A leucine set among the polar side chains of a helix marks this site on phenylpyruvate tautomerase MIF-related protein from Clostridium. The binder is an antibody Fv. All structures and outcomes here are computed, with each predicted complex judged at its interface, and none is measured.

Target sequence: MPFIKANISTSVSNEKEVAIKVGFGKAIQLIPGKTEAGLMVEIVENCTLYLAGNQDAKTAYIKVELMGDLTDENSNNITAAICELLEKELSIPQNRIYVTYESIRLWGCNGKNF

Starting antibody: VH: QVQLVQSGAEVKKPGASVKVSCKASGYTFTSRFMHWVRQAPGQGLEYMGWIYPGAGVTNYAQKFQGRVTMTRDTSISTVYMEVRRLRSDDTAVYYCATEGGRDFVWGQGTLVTVSS VL: DIVMTQSPSSLSASVGDRVTITCRASQNISNFLHWYQHEPGKAPKLLIYAASTLKGGVTSRFSGSGSGTDFTLTISTLQPEDFATYYCLQIGLSPDTFGGGTKVDIK

The predicted pose of the binder on its target:
Amino acid sequence: MPFIKANISTSVSNEKEVAIKVGFGKAIQLIPGKTEAGLMVEIVENCTLYLAGNQDAKTAYIKVELMGDLTDENSNNITAAICELLEKELSIPQNRIYVTYESIRLWGCNGKNF
Amino acid sequence: QVQLVQSGAEVKKPGASVKVSCKASGYTFTSRFMHWVRQAPGQGLEYMGWIYPGAGVTNYAQKFQGRVTMTRDTSISTVYMEVRRLRSDDTAVYYCATEGGRDFVWGQGTLVTVSS
Amino acid sequence: DIVMTQSPSSLSASVGDRVTITCRASQNISNFLHWYQHEPGKAPKLLIYAASTLKGGVTSRFSGSGSGTDFTLTISTLQPEDFATYYCLQIGLSPDTFGGGTKVDIK
Repeated sequence: MPFIKANISTSVSNEKEVAIKVGFGKAIQLIPGKTEAGLMVEIVENCTLYLAGNQDAKTAYIKVELMGDLTDENSNNITAAICELLEKELSIPQNRIYVTYESIRLWGCNGKNF
Repeated sequence: QVQLVQSGAEVKKPGASVKVSCKASGYTFTSRFMHWVRQAPGQGLEYMGWIYPGAGVTNYAQKFQGRVTMTRDTSISTVYMEVRRLRSDDTAVYYCATEGGRDFVWGQGTLVTVSS
Repeated sequence: DIVMTQSPSSLSASVGDRVTITCRASQNISNFLHWYQHEPGKAPKLLIYAASTLKGGVTSRFSGSGSGTDFTLTISTLQPEDFATYYCLQIGLSPDTFGGGTKVDIK
């Protein structure tokens, strides 16, 4: 059951929110066996973000959490898809986008763990 | 400028295979999803699936699972879509498409005719 | 795969008529639905993004409404150039799926 949290330094219009959610849904499918049906997405706009000590350009921090194994190759593919998406939709320079990954051992849903 | 250019029309016999190409330019080829859609004469649009060229990962609509294969050659920014075991009802115009902001940018279409 | 049921499959209407086309999704897709206009031999043209947002450059005669499972495209005053087939496309869950289409004929 993957979770993607996007922290965005600017506002995000309703139209861009739809594009980003759809794009994250496709990006998660680059991991074998993951589907959008199990994906939760959180978009937080107007975040106070500094990179290299400054806010000179738009900035984003994206956290990807999932159960199961994640290879370096699969994570790199998701990073590429997310960076392209955010630059295309929000004009965030890709070198100001961080994407981090964590494999979560225990995950609860509907009153019990998977 | 995002642009997709497809291979030319093809005529095939039932039971054969067809492979349609789609060459992309104007964006980072490996980082955007490429979609395939077809329309048979007198029929509606039918979504076939997507490929992510950076990884070669594919997702096919259920109807096409097992008969359709999508591949790519990143050195020439080209996606291929192959339909095997062709039937007369596979006669259609086949389109590739990629995202160019809020909507798709479409290729010009490739007519595939399957006749005995 | 999500099934999109579009109705009617065809209709005839006069210039100036109000035309309504519906799509129903087999499960909740929130507002993740596009409406396209399509003429054979041409690429589909996006009219409405995310159920109700009119794409820039598209005439305001077109409007979209709905969320969840039931969606409507409305042409307020049909014009001769609106001859086409109209499709909904759900983008909420992969794979994307089209409705069966609605052919709009004048008369």

Numbering runs sequentially along each chain, and residues without a heavy-chain or light-chain label are the target's. The leucine is L30. Each candidate is built on the incumbent, the best design so far, and compared with it.

What happens with heavy-chain Y52V and G101Y plus light-chain F32Y? Binding is predicted to diminish sharply. No reliable complex emerges, so no swap can be singled out. Heavy-chain Y52 had rested on L30 and A81 and hydrogen-bonded to the N77 and A81 backbone, a span valine probably cannot cover.

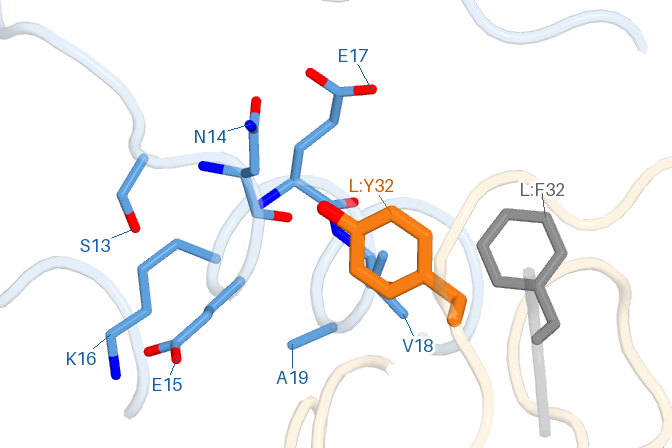
Light-chain F32Y is overlaid on the earlier pose near E15, V18 and A19, with the old side chain gray, the new one orange and target residues blue. Dashes in these pictures mark polar contacts in a single prediction; some don't hold up in repeat predictions, and the text doesn't count them.

How do heavy-chain T28N, H35D and Y52E fare with light-chain L93Y? They are predicted to diminish binding greatly, and the model finds no convincing placement. Glutamate may be a poor neighbor for nonpolar L30 and A81, though the other swaps could also matter.

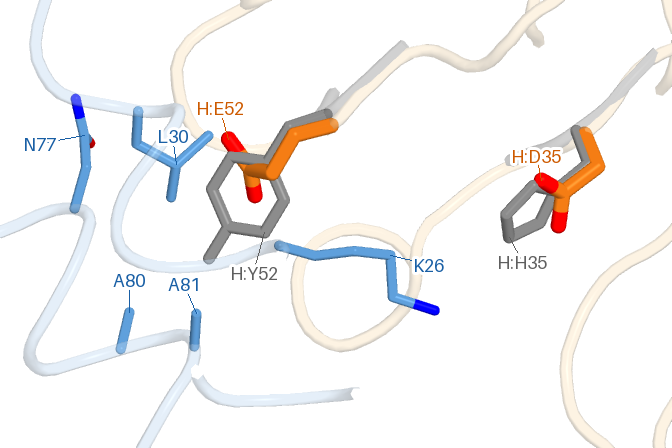
Heavy-chain Y52E and H35D are overlaid on the earlier pose beside K26, L30 and A81.

What about heavy-chain Y52Q and V57L with light-chain F32E? Predicted binding diminishes steeply, with no dependable pose. Polar side chains replace two interface rings, including the light-chain phenylalanine that covered V18, K21 and V22, which plausibly costs hydrophobic contact.

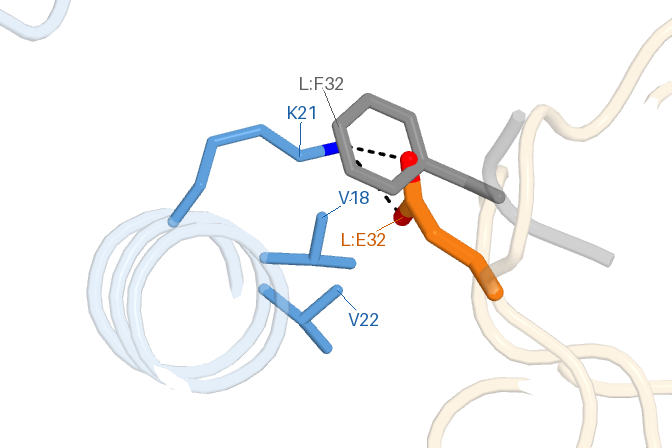
Light-chain F32E is shown with V18, K21 and V22.

What does light-chain Y49R do alone? It is predicted to boost binding, and this candidate becomes the incumbent. The framework tyrosine lay against E15 and V18 and hydrogen-bonded to the A19 backbone. Arginine keeps touching E15 and forms salt bridges with E15 and E89. Pairing with these acids apparently outweighs the lost contacts and the nearby positive charge of K16.

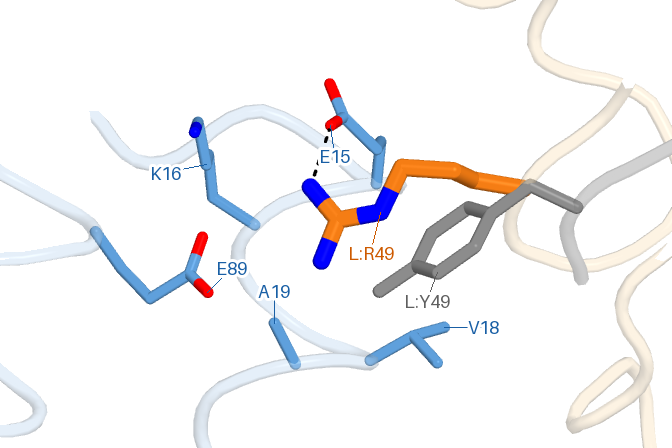
Light-chain Y49R is shown with E15, K16, V18, A19 and E89.

What follows from light-chain L93Q? Predicted binding is essentially unchanged, so the incumbent stays. This CDR-L3 leucine only grazed E36, and glutamine finds no lasting partner, suggesting that the position contributes little in this pose.

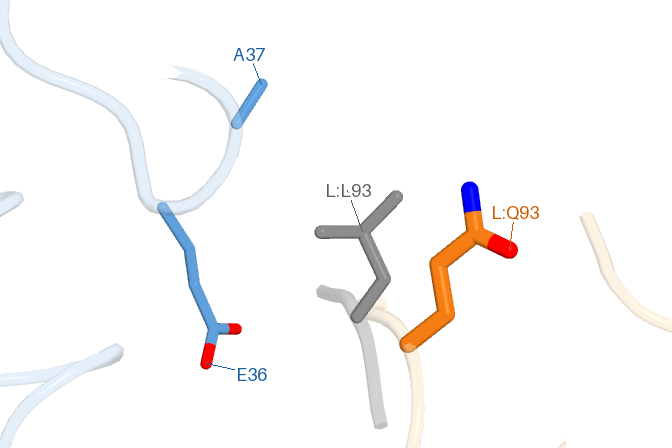
Light-chain L93Q is shown near E36 and A37.

How does the incumbent respond to heavy-chain Y52K and A55P with light-chain R49H? Its binding is predicted to diminish markedly. The lysine touches L30 and pairs with E84, but tyrosine's contacts with N77 and A81 disappear, and heavy-chain R32 loses its own bridge to E84. Proline still meets N77, while histidine gives up the bridges to E15 and E89. One new ion pair seems poor compensation.

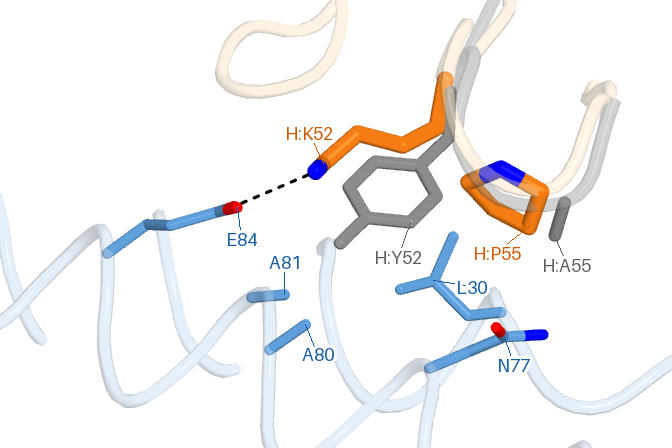
Heavy-chain Y52K and A55P are shown with L30, N77, A81 and E84.

What comes of heavy-chain S31A and Y52F with light-chain G92A? Together they are predicted to boost binding, and all three carry forward. Phenylalanine forfeits tyrosine's hydrogen bonds but lies against L30, N77 and A81, suggesting that the ring matters more than the hydroxyl. Heavy-chain A31 still contacts A80 and E84, without serine's hydrogen bond, and light-chain A92 retains the backbone bond to K21. The contacts do not clearly explain the gain.

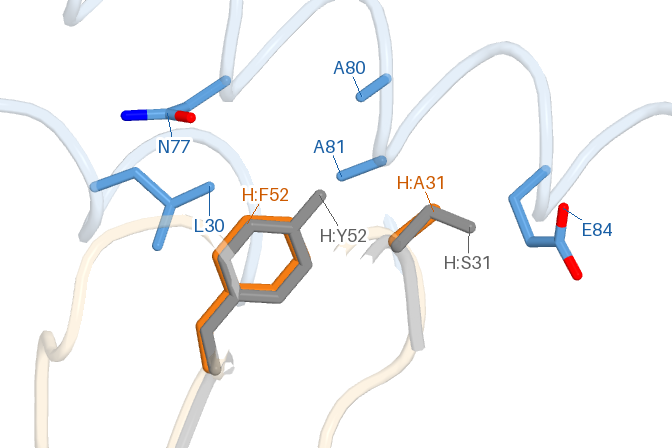
Heavy-chain Y52F and S31A are shown with L30, N77, A80, A81 and E84.

Where do heavy-chain F52G, E99L and G100R lead, combined with light-chain I91V? A large drop in binding is predicted, with no trustworthy complex. Glycine removes the ring over L30, leucine cannot keep the salt bridge to K88, and arginine adds positive charge near that lysine. Any of these could contribute.

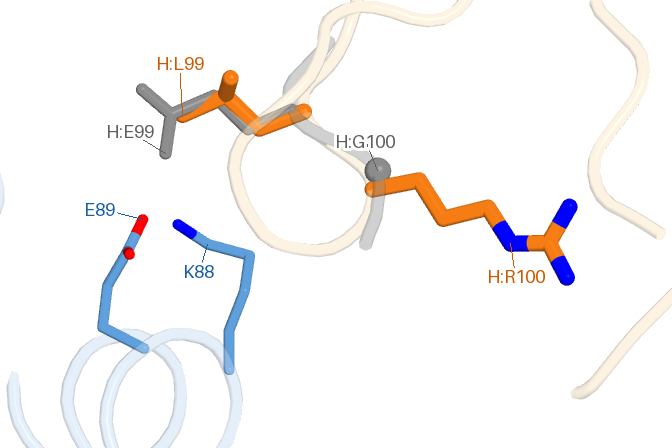
Heavy-chain E99L and G100R are overlaid on the earlier pose near K88 and E89.

What if heavy-chain W50K joins light-chain F32I, R49A and L93F? The set is predicted to diminish binding severely, leaving the pose uncertain. The tryptophan had lain along K26 and Q29, where lysine might meet repulsion, and alanine cannot bridge to E15 or E89.

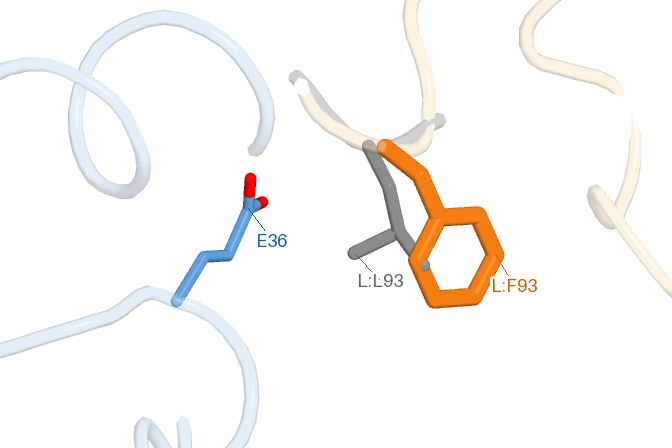
Light-chain L93F is overlaid on the earlier pose beside E36.

What is the effect of heavy-chain A31H, F33Q, F52I and G54S? Predicted binding diminishes greatly, and no credible arrangement appears. Both replaced phenylalanines had touched L30, so losing their flat surfaces is a plausible, untested cause.

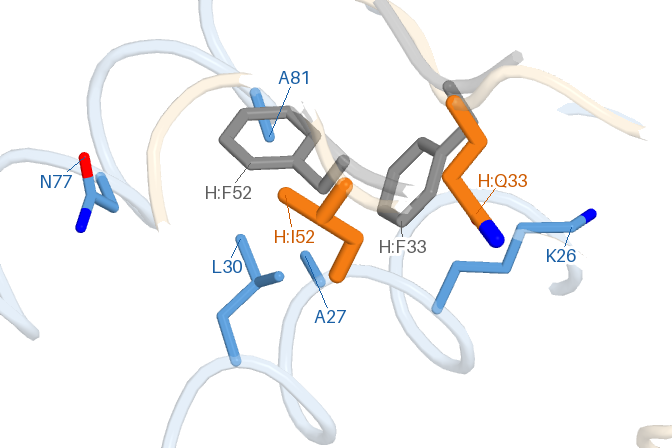
Heavy-chain F33Q and F52I are overlaid on the earlier pose around K26, L30 and A81.

How does heavy-chain R102Y work out with light-chain I91G, A92G and L93Q? This combination is predicted to boost binding and becomes the incumbent. The antibody shifts on the target. Tyrosine settles against V22 and K26, where arginine had no stable contact. Light-chain G91 and G92 give up the previous contacts with V22 and K21 to hydrogen-bond to Q29 through their backbones, and light-chain G92 also bonds to the E36 backbone. Light-chain Q93, neutral when introduced alone, now rests on T35. The glycines may let CDR-L3 approach more closely, but the credit belongs to the set.

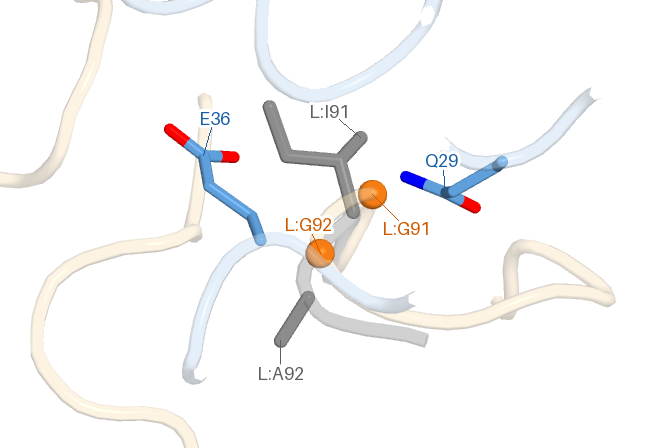
Light-chain A92G and I91G are shown near Q29 and E36, with the old binder overlaid on the new pose.

What results from heavy-chain A55N and G101F with light-chain R49Y and G92Q? They are predicted to diminish binding substantially. Asparagine adds contact with N77, and phenylalanine reaches G23, K26, A81 and L85. However, tyrosine loses the bridges to E15 and E89, glutamine loses the backbone bond to E36, and heavy-chain G100 no longer bonds to K88. The extra packing apparently cannot replace these polar links.

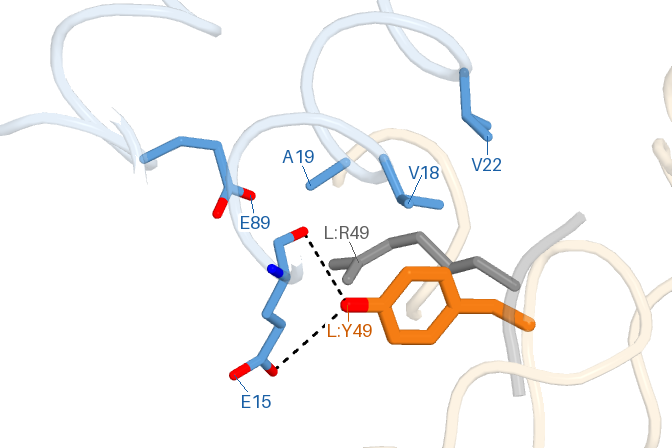
Light-chain R49Y is shown with E15, V18, A19 and E89.

What about heavy-chain T28G and E99W with light-chain G92D? Binding is predicted to diminish sharply. The swapped positions look well accommodated: glycine bonds to E84 through its backbone, tryptophan meets K26, and aspartate keeps the bonds to Q29 and E36 while adding one to A37. The cost may lie elsewhere, as heavy-chain F33 leaves A27, heavy-chain G100 releases K88 and heavy-chain Y102 leaves K26.

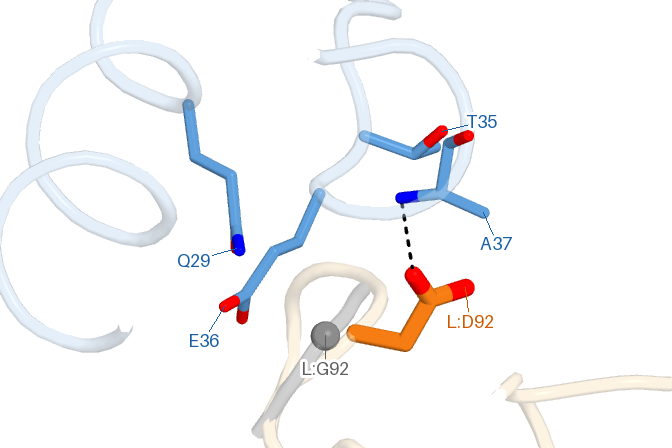
Light-chain G92D is shown with Q29, T35, E36 and A37.

How do heavy-chain Y27F and G101P fare with light-chain R49K and S94M? The prediction is greatly diminished binding. Lysine preserves the charge but touches V22 instead of bridging E15 and E89, perhaps because it lacks arginine's broad guanidinium group. Methionine trades hydrogen bonds to Q29 for packing. Phenylalanine stays peripheral, while proline may distort CDR-H3, whose neighboring residues lose K88, V22 and K26.

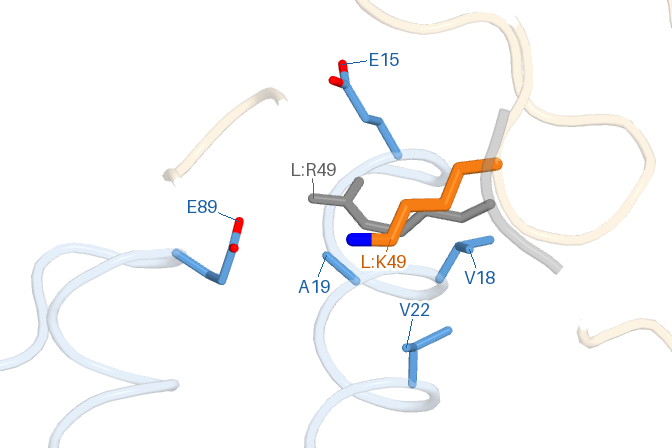
Light-chain R49K is shown with E15, V18, V22 and E89.

What happens with heavy-chain Y27D, W50Y, F52L and Y102H? Predicted binding diminishes steeply, and the complex cannot be placed reliably. Smaller side chains replace the rings covering L30, V22 and K26, which may leave these surfaces poorly covered.

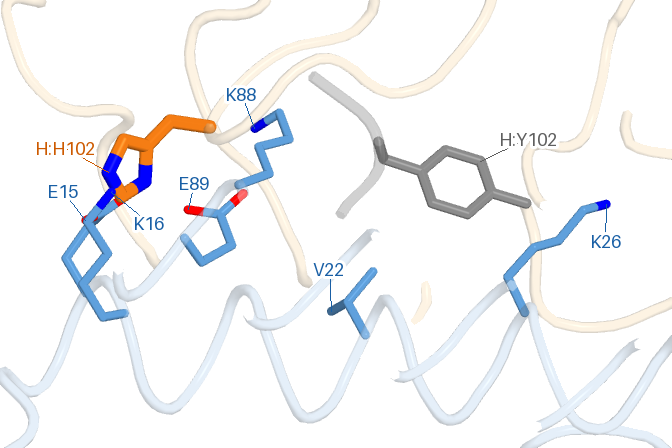
Heavy-chain Y102H is overlaid on the earlier pose near V22, K26 and K88.

What does heavy-chain F33W do with light-chain F32M and G91T? The candidate is predicted to diminish binding by a wide margin. Tryptophan keeps K26, A27 and L30 and adds A81, but heavy-chain W50 loses L30. Methionine keeps E36 but not A37. With threonine in CDR-L3, the backbone bonds from light-chain positions 91 and 92 vanish, consistent with a loop that has little spare room.

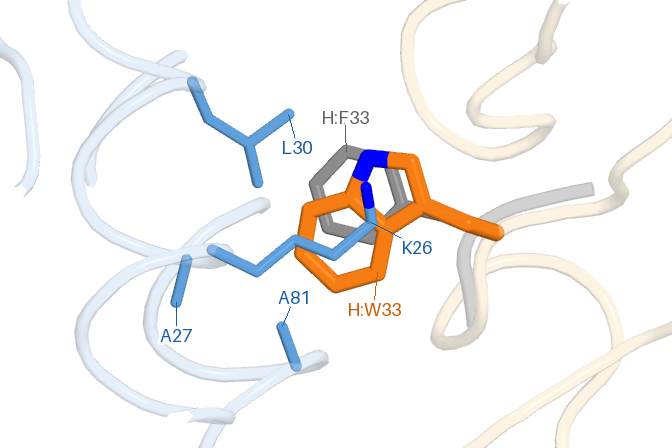
Heavy-chain F33W is shown with K26, A27, L30 and A81.

What does light-chain A50P do alone? It is predicted to diminish binding strongly. Proline presses against V18 and V22, which alanine only brushed, yet heavy-chain contacts with A27, K88 and V22 are lost. The rigid ring may nudge the whole antibody out of its fit.

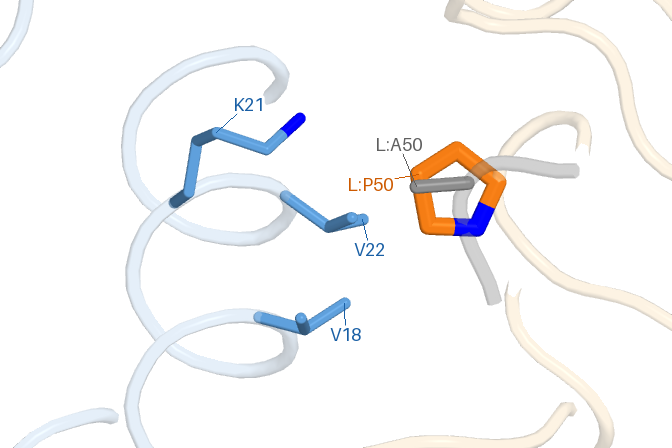
Light-chain A50P is shown with V18, K21 and V22.

The best design overall carries heavy-chain S31A, Y52F and R102Y and light-chain Y49R, I91G and L93Q, with light-chain position 92 back at glycine. It has a confidently modelled interface and is predicted to bind far better than the start.

Final antibody: VH: QVQLVQSGAEVKKPGASVKVSCKASGYTFTARFMHWVRQAPGQGLEYMGWIFPGAGVTNYAQKFQGRVTMTRDTSISTVYMEVRRLRSDDTAVYYCATEGGYDFVWGQGTLVTVSS VL: DIVMTQSPSSLSASVGDRVTITCRASQNISNFLHWYQHEPGKAPKLLIRAASTLKGGVTSRFSGSGSGTDFTLTISTLQPEDFATYYCLQGGQSPDTFGGGTKVDIK

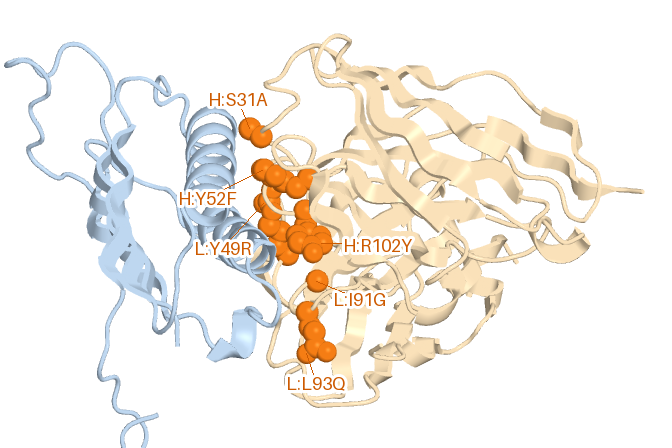
The final complex shows the target in pale blue, the binder in pale orange and the side chains that differ from the start as orange spheres.

For this target, the predictions favor aromatic rings around L30, supplied by heavy-chain F33, W50 and F52, with heavy-chain Y102 covering V22 and K26. They favor arginine at light-chain position 49 facing E15 and E89, the only gain traced to a single swap. Other charges are matched too: heavy-chain R32 with E84, heavy-chain D103 with K88, and light-chain D96 with K26. Near Q29 and E36, they favor light-chain G91, G92 and S94, small residues that hydrogen-bond through the backbone.

The predictions disfavor proline at light-chain position 50. Less certainly, because these swaps came in groups, they argue against nonaromatic residues at heavy-chain position 52, replacing light-chain R49, and adding bulk at heavy-chain positions 99 to 101 or to the final CDR-L3 glycines. A new local contact is of doubtful value when it costs established ones elsewhere.